Mutational analysis of a nanobody against a thioesterase-like protein

The target is a fluoroacetyl-CoA-specific thioesterase-like domain-containing protein from Eubacteriales.

Target sequence: MELKKALEEGMSLTIQKKVTIDDAALHYGSGKIQDLFATPRLVALMIEASTQLIDGPLPEGYVSVGHHFEVDHFKPTLVGATVTIEVKISKVVDNRYTLDMNAYDEFGPIGSGQHTRSIVDYKILVKRAQDRERAGK

Starting nanobody sequence: EVQLLESGGGEVQPGGSLRLSCAASGFTISSSIMSWYRQAPGKQREWVSVILASGSTVYAESVKGRFTISRDNAKNTLYLQMSSLRAEDTAVYYCAKTTGYEERSEIYWGQGTLVTVKP

Computed backbone of the complex, before any changes:
């Protein structure tokens, strides 16, 4: 299967999102922090950007799956602010893609992290989950 | 060895313009995350702008619309075009390179260039 474009080190993708109440810490954790961008939403956006970068050129039936994720979220951002997230392929070893991730708001850097993904056949991925269930019988 | 050498600072009247330059050596600027920071007298260093590996730019709210970050890949040089300068823009301006995540996000700093906006 021919890729539309080969995935290489240095390839990057940037997304921006205006933080809404749905992204707020109100929905994640104690519910006592209502107006700040939630760390799980930062993680979700970083994964979203990573999958847009890697999965875009994949042929039908193929997806990427995550293996490792680490993040530092070191500055708070208010609802209504815009966050900018960039992911960049920093290492490719066989079928393992390492992405460096950086996040900013209008006041500077707010987070950074690293994520690894591999390309798999979707049907094989689902079969692996089904096989685990059967083996547990 | 990573080196960052800023230039272009000086005195300017309110409303004036300056272009700061940062000559980079020891790495290729074209795919790097590069930033400008500034430190006013008696204040902590604050972030001004970043140009991302993709070429996308982000600005501090206090400078948005007045400052433009750019790079010249052929010259391996980072720029900050400043316009509509105000007294509160008086500071030492620093060029910065952020390392990759595996290197614990260390920042390499230039020596700084002074911008003085006269009252």
């Amino acid at each position: 299967m021919e890729l539309k474009k080969a995935l290489e080190e240095g390839m990057s993708l940037t997304i921006q999102k205006k933080v809404t109440i749905d992204d707020a810490a109100l929905h994640y954790g104690s519910g006592k922090i209502q107006d700040l961008f939630a760390t799980p939403r930062l993680v979700a956006l970083m994964i979203e950007a990573s999958t847009q970068l890697i999965d875009g050129p994949l042929p039908e039936g193929y997806v990427s799956v995550g293996h490792h994720f680490e993040v530092d979220h070191f500055k708070p951002t208010l609802v209504g602010a815009t966050v900018t997230i960039e992911v960049k392929i920093s290492k490719v070893v066989d079928n393992r893609y390492t992405l460096d991730m950086n996040a900013y708001d209008e006041f500077g850097p707010i987070g950074s992290g690293q994520h690894t993904r591999s390309i798999v056949d979707y049907k094989i991925l689902v079969k692996r989950a089904q096989d685990r269930e059967r083996a547990g019988k | 060895e990573v080196q960052l050498l800023e230039s272009g600072g000086g005195e300017v009247q309110p409303g004036g313009s300056l272009r700061l330059s940062c000559a980079a050596s020891g790495f290729t600027i074209s795919s790097s995350i590069m930033s400008w920071y500034r430190q006013a007298p008696g204040k902590q260093r604050e972030w001004v702008s970043v140009i991302l590996a993709s070429g996308s730019t982000v600005y501090a709210e206090s400078v948005k619309g007045r400052f433009t970050i750019s790079r010249d890949n052929a010259k391996n040089t980072l720029y900050l075009q400043m316009s509509s300068l105000r007294a509160e823009d008086t500071a030492v301006y620093y060029c910065a390179k952020t390392t990759g995540y595996e290197e614990r996000s260390e920042i390499y700093w230039g020596q700084g260039t002074l911008v003085t906006v006269k009252p």

Every structure and outcome below reflects a computed prediction of the interface, and none comes from a laboratory measurement.

The first mutant carries A53S in CDR2 (numbering is sequential along each chain), where the alanine backbone hydrogen-bonds to target E86. With this mutation, the nanobody is predicted to bind about equally well. Serine keeps the backbone bond and its hydroxyl adds no contact, so the starting design remains the parent sequence.

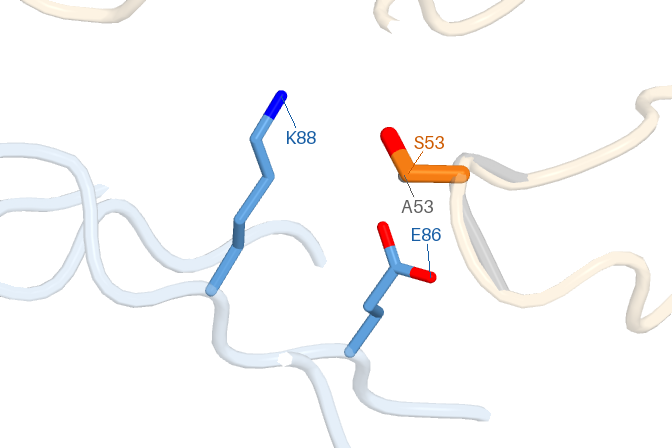
A53S is shown near target E86 and K88, with the old side chain in gray, the new one in orange and target residues in blue. Dashes in these pictures mark polar contacts in a single prediction; the description keeps to bonds found in a majority of the models.

Y101N replaces a CDR3 tyrosine that lies against target strand residues E70, S112, G113 and Q114. The prediction is a regression from the parent sequence, which is retained. The mutant cannot be placed reliably on the target, perhaps because asparagine is too small and polar to cover the surface under the ring.

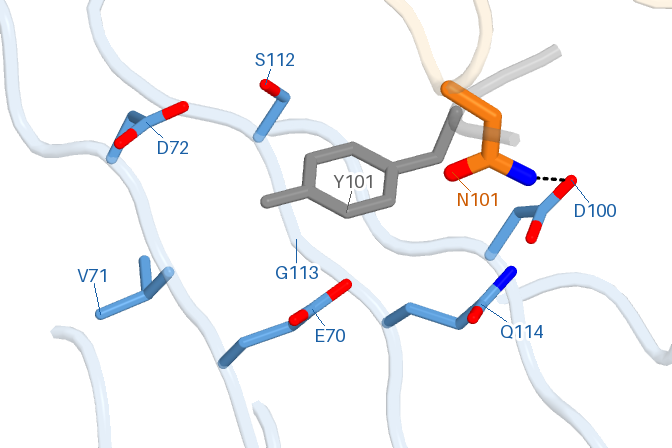
Y101N is shown with target E70, V71, D72, S112, G113 and Q114.

S31M/S54P/V58I spans CDR1 and CDR2. The backbone of binder S31 hydrogen-bonds to target K88, S54 bonds to target T14 and E86, and V58 rests on target T84. Following these mutations, the complex is predicted to be far less stable, and the mutant is dropped. No dependable binding mode emerges. Proline lacks an amide hydrogen and may disrupt the backbone bond to E86, but its effect is not isolated.

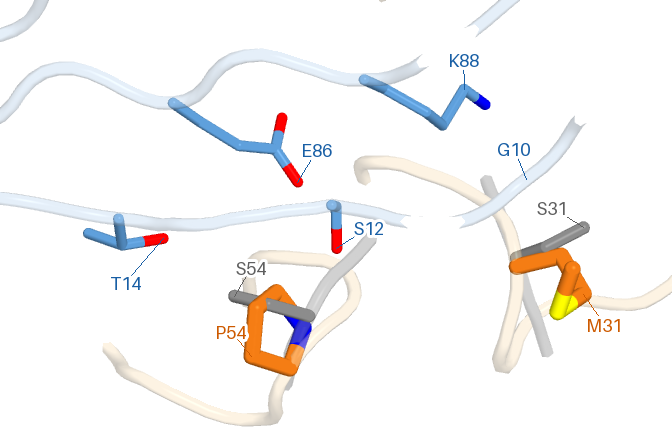
S54P and S31M are shown with target S12, T14, E86 and K88.

V50F/A53H/E102Y alters a CDR2 valine touching target Y104, the alanine bonded to target E86, and a CDR3 glutamate that grazes target Q114. If these mutations are made, the nanobody is expected to bind far worse, so the parent sequence stands. The mutant's placement is uncertain. The added rings may crowd the interface, although none can be blamed individually.

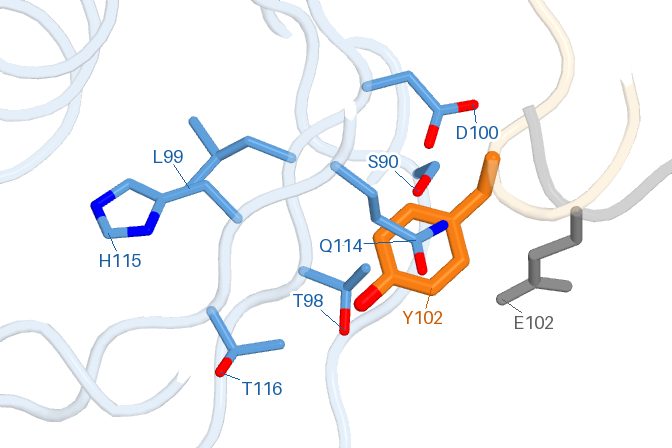
E102Y is overlaid on the parent pose near target D100, Q114, H115 and T116.

V50T changes only the valine that contacts target Y104. The computed result is a large regression from the parent sequence, and valine is retained. No reliable contacts can be assigned. Because threonine is nearly the same size as valine, the likely problem is a hydroxyl in place of a methyl group beside the target's aromatic ring.

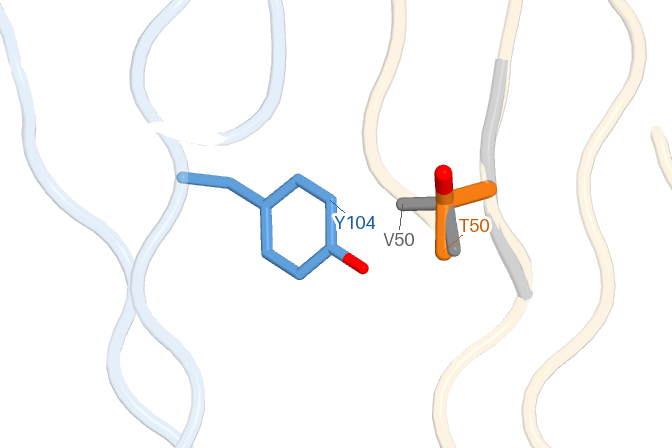
V50T is overlaid on the parent pose beside target Y104.

S105G removes a CDR3 side chain that has no persistent contact with the target. Following this mutation, the modelled complex is more stable, and the mutant becomes the parent sequence. Glycine makes no persistent contact either, so contacts do not explain the gain. Its backbone freedom may let the loop settle more easily.

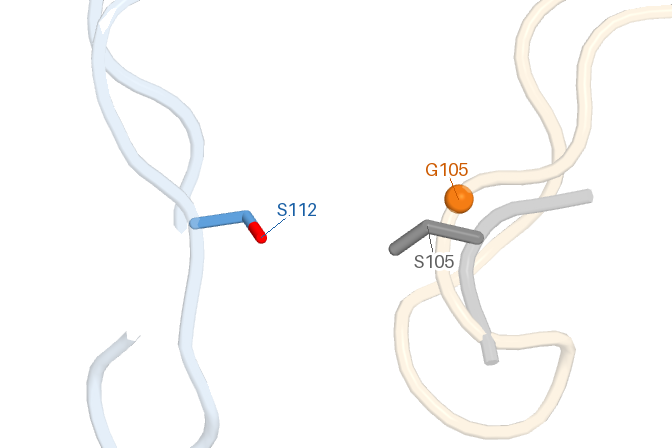
S105G is shown with target S112.

V50Y/S54Y/V58M enlarges CDR2 residues that meet target Y104 (from V50), T14 and E86 (from S54), and T84 (from V58). With these mutations, the nanobody is predicted to bind far worse, and none is kept. The mutant has no well-defined position on the target. Excess bulk against the target strands is a plausible cause, though the individual effects cannot be separated.

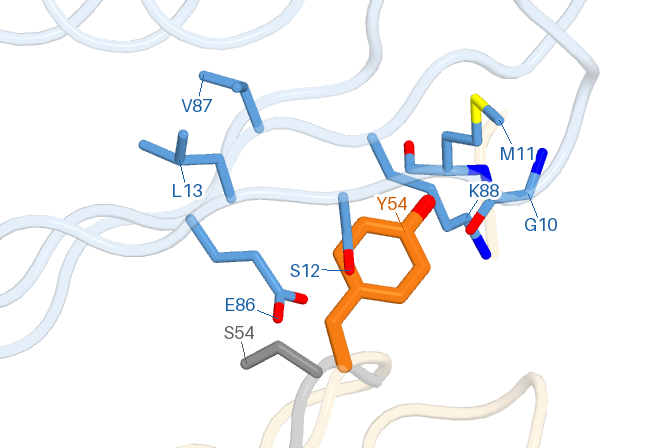
S54Y is overlaid on the parent pose near target S12, L13, E86 and K88.

A53S, at the alanine whose backbone bonds to target E86, is next made in the S105G background. The prediction is essentially no change from the parent sequence, which is retained. The backbone bond persists, while target Y104 gains contact with binder V58 and loses it with framework W47, an exchange that appears to be neutral.

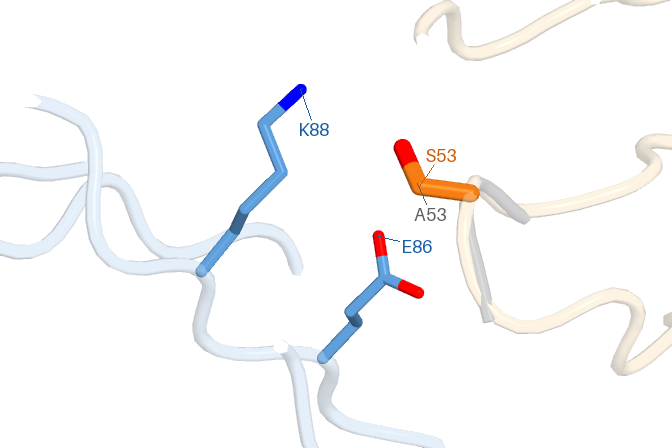
A53S is shown with target E86 and K88.

A53G/S56G/Y59S trims CDR2, where A53 bonds to target E86, S56 sits against target T14, and Y59 brushes target E106. Following these mutations, the complex is predicted to be far less stable, and the mutant is discarded. Its binding mode is unresolved. The glycines may loosen the loop, and losing the tyrosine may remove support within the nanobody.

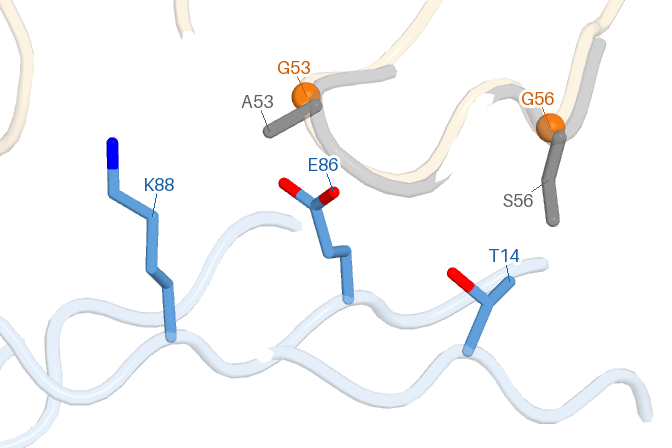
A53G and S56G are shown with target T14, E86 and K88.

L52D replaces the CDR2 leucine that lies against target E86 and Y104. If this mutation is made, binding is expected to be far worse, so leucine stays. No trustworthy pose is obtained. Aspartate probably both removes nonpolar contact with Y104 and brings a repelling negative charge close to E86.

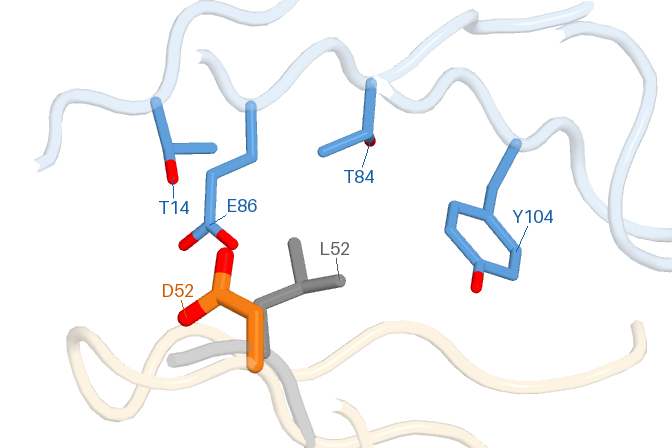
L52D is overlaid on the parent pose among target T14, T84, E86 and Y104.

S54G removes a CDR2 side chain that hydrogen-bonds to target T14 and E86, at a residue whose backbone also bonds to E86. The computed result is an improvement on the parent sequence, and the mutation is carried forward with S105G. Glycine keeps the backbone bond, binder S56 now hydrogen-bonds to T14, and binder V58 reaches target Y104. The hydroxyl thus seems dispensable, possibly because glycine lets the turn adjust so that its neighbors fit better.

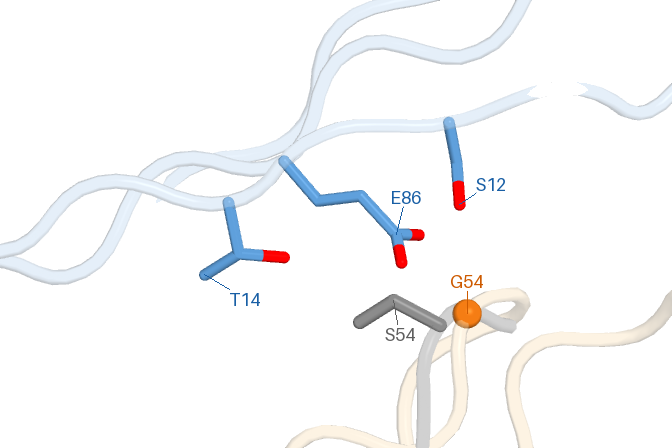
S54G is shown with target S12, T14 and E86.

T98L changes a CDR3 threonine with no lasting target contact. Following this mutation, the modelled complex is far less stable, and threonine is kept. The mutant cannot be positioned with confidence, and the contacts offer no explanation. The small, branched threonine may help to shape the base of CDR3.

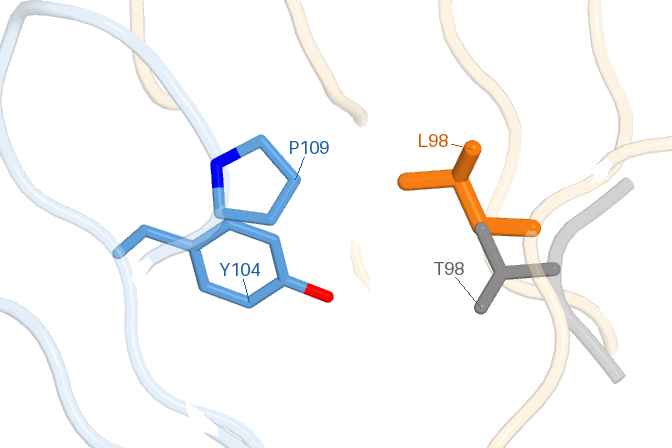
Binder T98L is shown with target Y104 and P109.

E102R reverses the charge of the CDR3 residue that lightly contacts target Q114. With this mutation, the nanobody is predicted to bind about equally well, and the parent sequence is unchanged. Arginine forms a salt bridge with target D100 and lies along Q114, while binder Y101 gains contact with target D72. The new ion pair may add little because water competes for both charges.

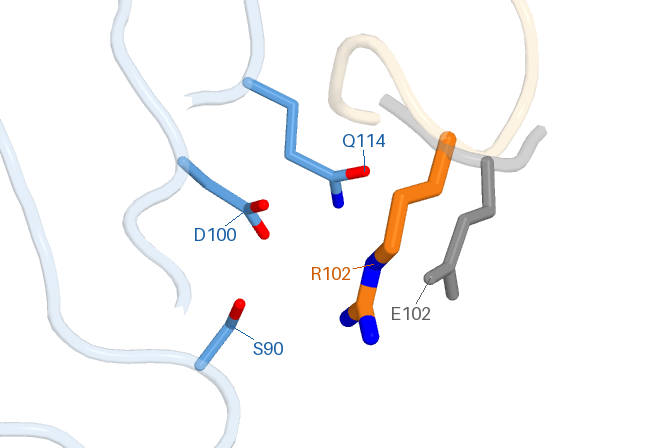
Binder E102R is shown with target S90, D100 and Q114.

L52F/A53S/E102R changes the leucine against target E86 and Y104, the alanine that bonds to E86 and now also touches target K88, and the glutamate near target Q114. The prediction is an improvement on the parent sequence, and all three mutations are adopted. F52 keeps the leucine's partners, S53 hydrogen-bonds to E86 through its side chain, and R102 rests on Q114. Binder W47 gains target E106, binder Y101 trades Q114 for target V71 and D72, and binder V58 loses Y104. A53S and E102R are each neutral in earlier backgrounds, which suggests a benefit from an aromatic ring beside Y104. However, L52F is not tested alone, and the mutations may act together.

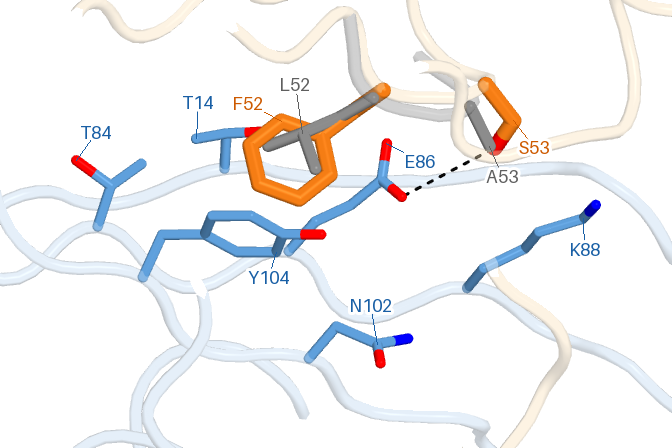
L52F and A53S are shown with target T14, T84, E86, K88, N102 and Y104.

G54S/T98D/Y101F alters the glycine bonded to target E86, a threonine that now skims target Y104, and the CDR3 tyrosine. That tyrosine hydrogen-bonds to target E70 and covers E70, V71, D72, S112 and G113. Following these mutations, the complex is predicted to be less stable, and the mutant is set aside. The nanobody adopts a different pose, in which S54 bonds to target N102, D98 pairs with target K75 and touches P109, and F101 only grazes target H73 and F74. Leaving the tyrosine's patch probably costs more than these contacts return, but this mutant cannot show which mutation drives the shift.

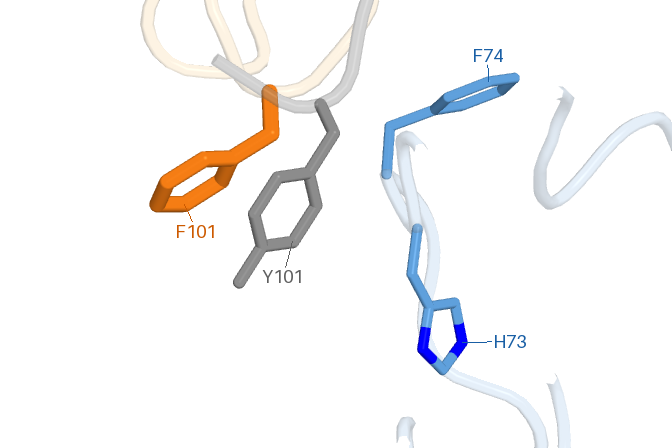
Y101F is shown near target H73 and F74, with the parent nanobody overlaid on the new pose.

T98D alone changes the threonine at the edge of target Y104. If only this mutation is made, the nanobody is expected to bind worse, so the parent sequence is retained. The pose again differs, with a salt bridge from D98 to target K75. Aspartate therefore appears sufficient to displace the nanobody, perhaps through attraction to that lysine, and the effect of Y101F remains unknown.

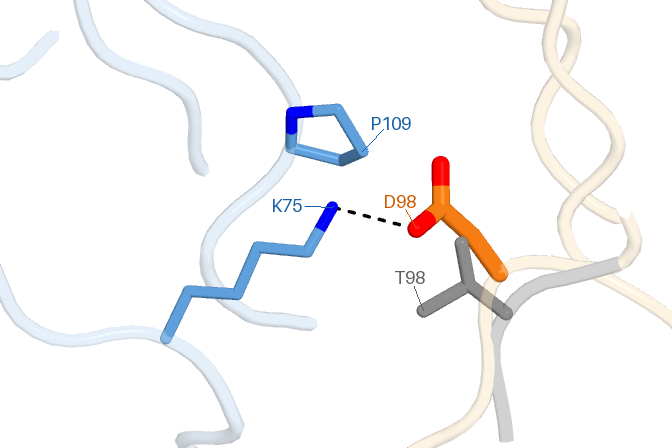
Binder T98D is shown near target K75 and P109, with the parent nanobody overlaid on the new pose.

S56G removes the CDR2 side chain that touches and hydrogen-bonds to target T14. The computed result is a regression from the parent sequence, and serine is kept. Glycine makes no sustained target contact. With the hydroxyl at binder position 54 already gone, S56 is probably the loop's main hold on T14.

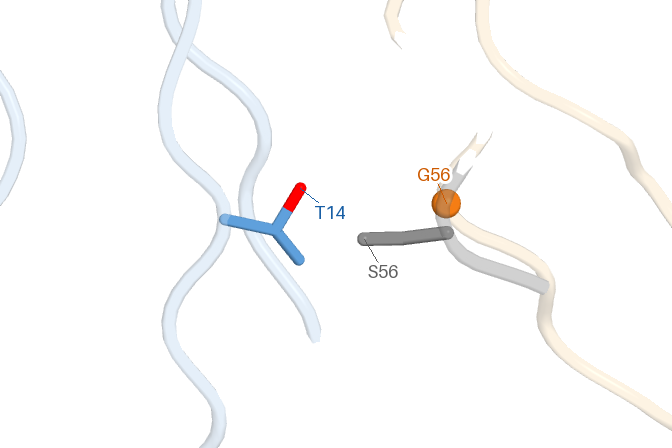
S56G is shown with target T14.

V58K replaces the CDR2 valine resting on target T84. Following this mutation, the modelled complex is far less stable, and valine is retained. Lysine bonds to the backbone of target T82 and lies along target Y104, D105 and E106. Binder I33 and the S53 backbone gain contacts with target E86, binder T98 bonds to Y104, and binder E61 is no longer close to the like-charged E106. However, binder S56 loses its hold on target T14. That loss, together with the cost of partly burying a charge, may outweigh the added contacts.

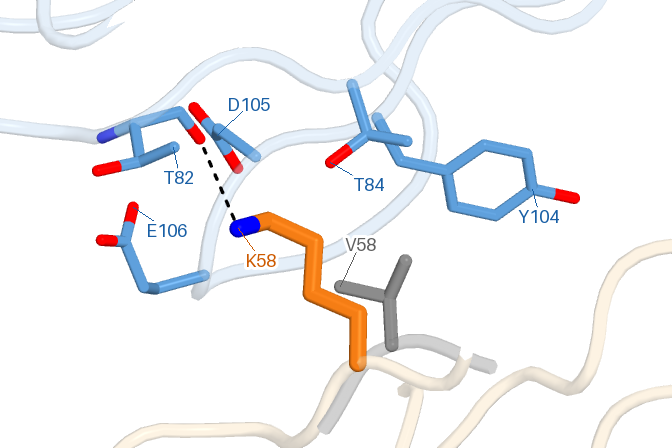
V58K is shown with target T82, T84, Y104, D105 and E106.

The best design overall is L52F/A53S/S54G/E102R/S105G. It is predicted to bind far better than the starting nanobody, with moderate confidence in the modelled interface.

Final sequence: EVQLLESGGGEVQPGGSLRLSCAASGFTISSSIMSWYRQAPGKQREWVSVIFSGGSTVYAESVKGRFTISRDNAKNTLYLQMSSLRAEDTAVYYCAKTTGYRERGEIYWGQGTLVTVKP

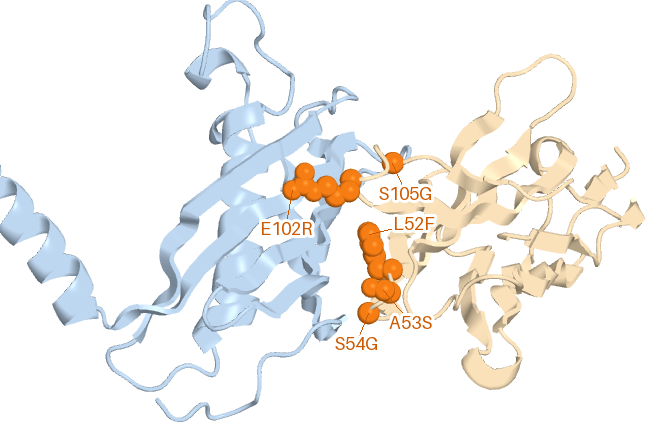
The final complex is shown with the target in pale blue, the nanobody in pale orange and the side chains that differ from the start as orange spheres.

Overall, the predictions favor a binder that meets target Y104 and T84 with nonpolar side chains: valine at 50, phenylalanine or leucine at 52, and valine at 58, with framework W47 covering Y104 and the target loop from E106 to P109. Near target E86 and T14, they favor a compact hydrogen-bonding turn, with serine or alanine at 53, glycine at 54 and serine at 56. In CDR1, S31 and I33 contact target K88 and N102, although neither is tested alone. In CDR3, the predictions favor threonine at 98, glycine at 105, and tyrosine at 101 across the target strands bearing E70 and G113, while position 102 accepts arginine or glutamate.

The predictions disfavor a polar group at binder position 50, an acid at 52, lysine at 58, leucine or aspartate at 98, asparagine at 101, and loss of the serine at 56. Combinations that add bulk at several interface positions, put proline in the CDR2 turn or trim several of that loop's side chains also fare poorly. New salt bridges and extra contacts do not by themselves improve predicted binding, especially when they displace the existing fit.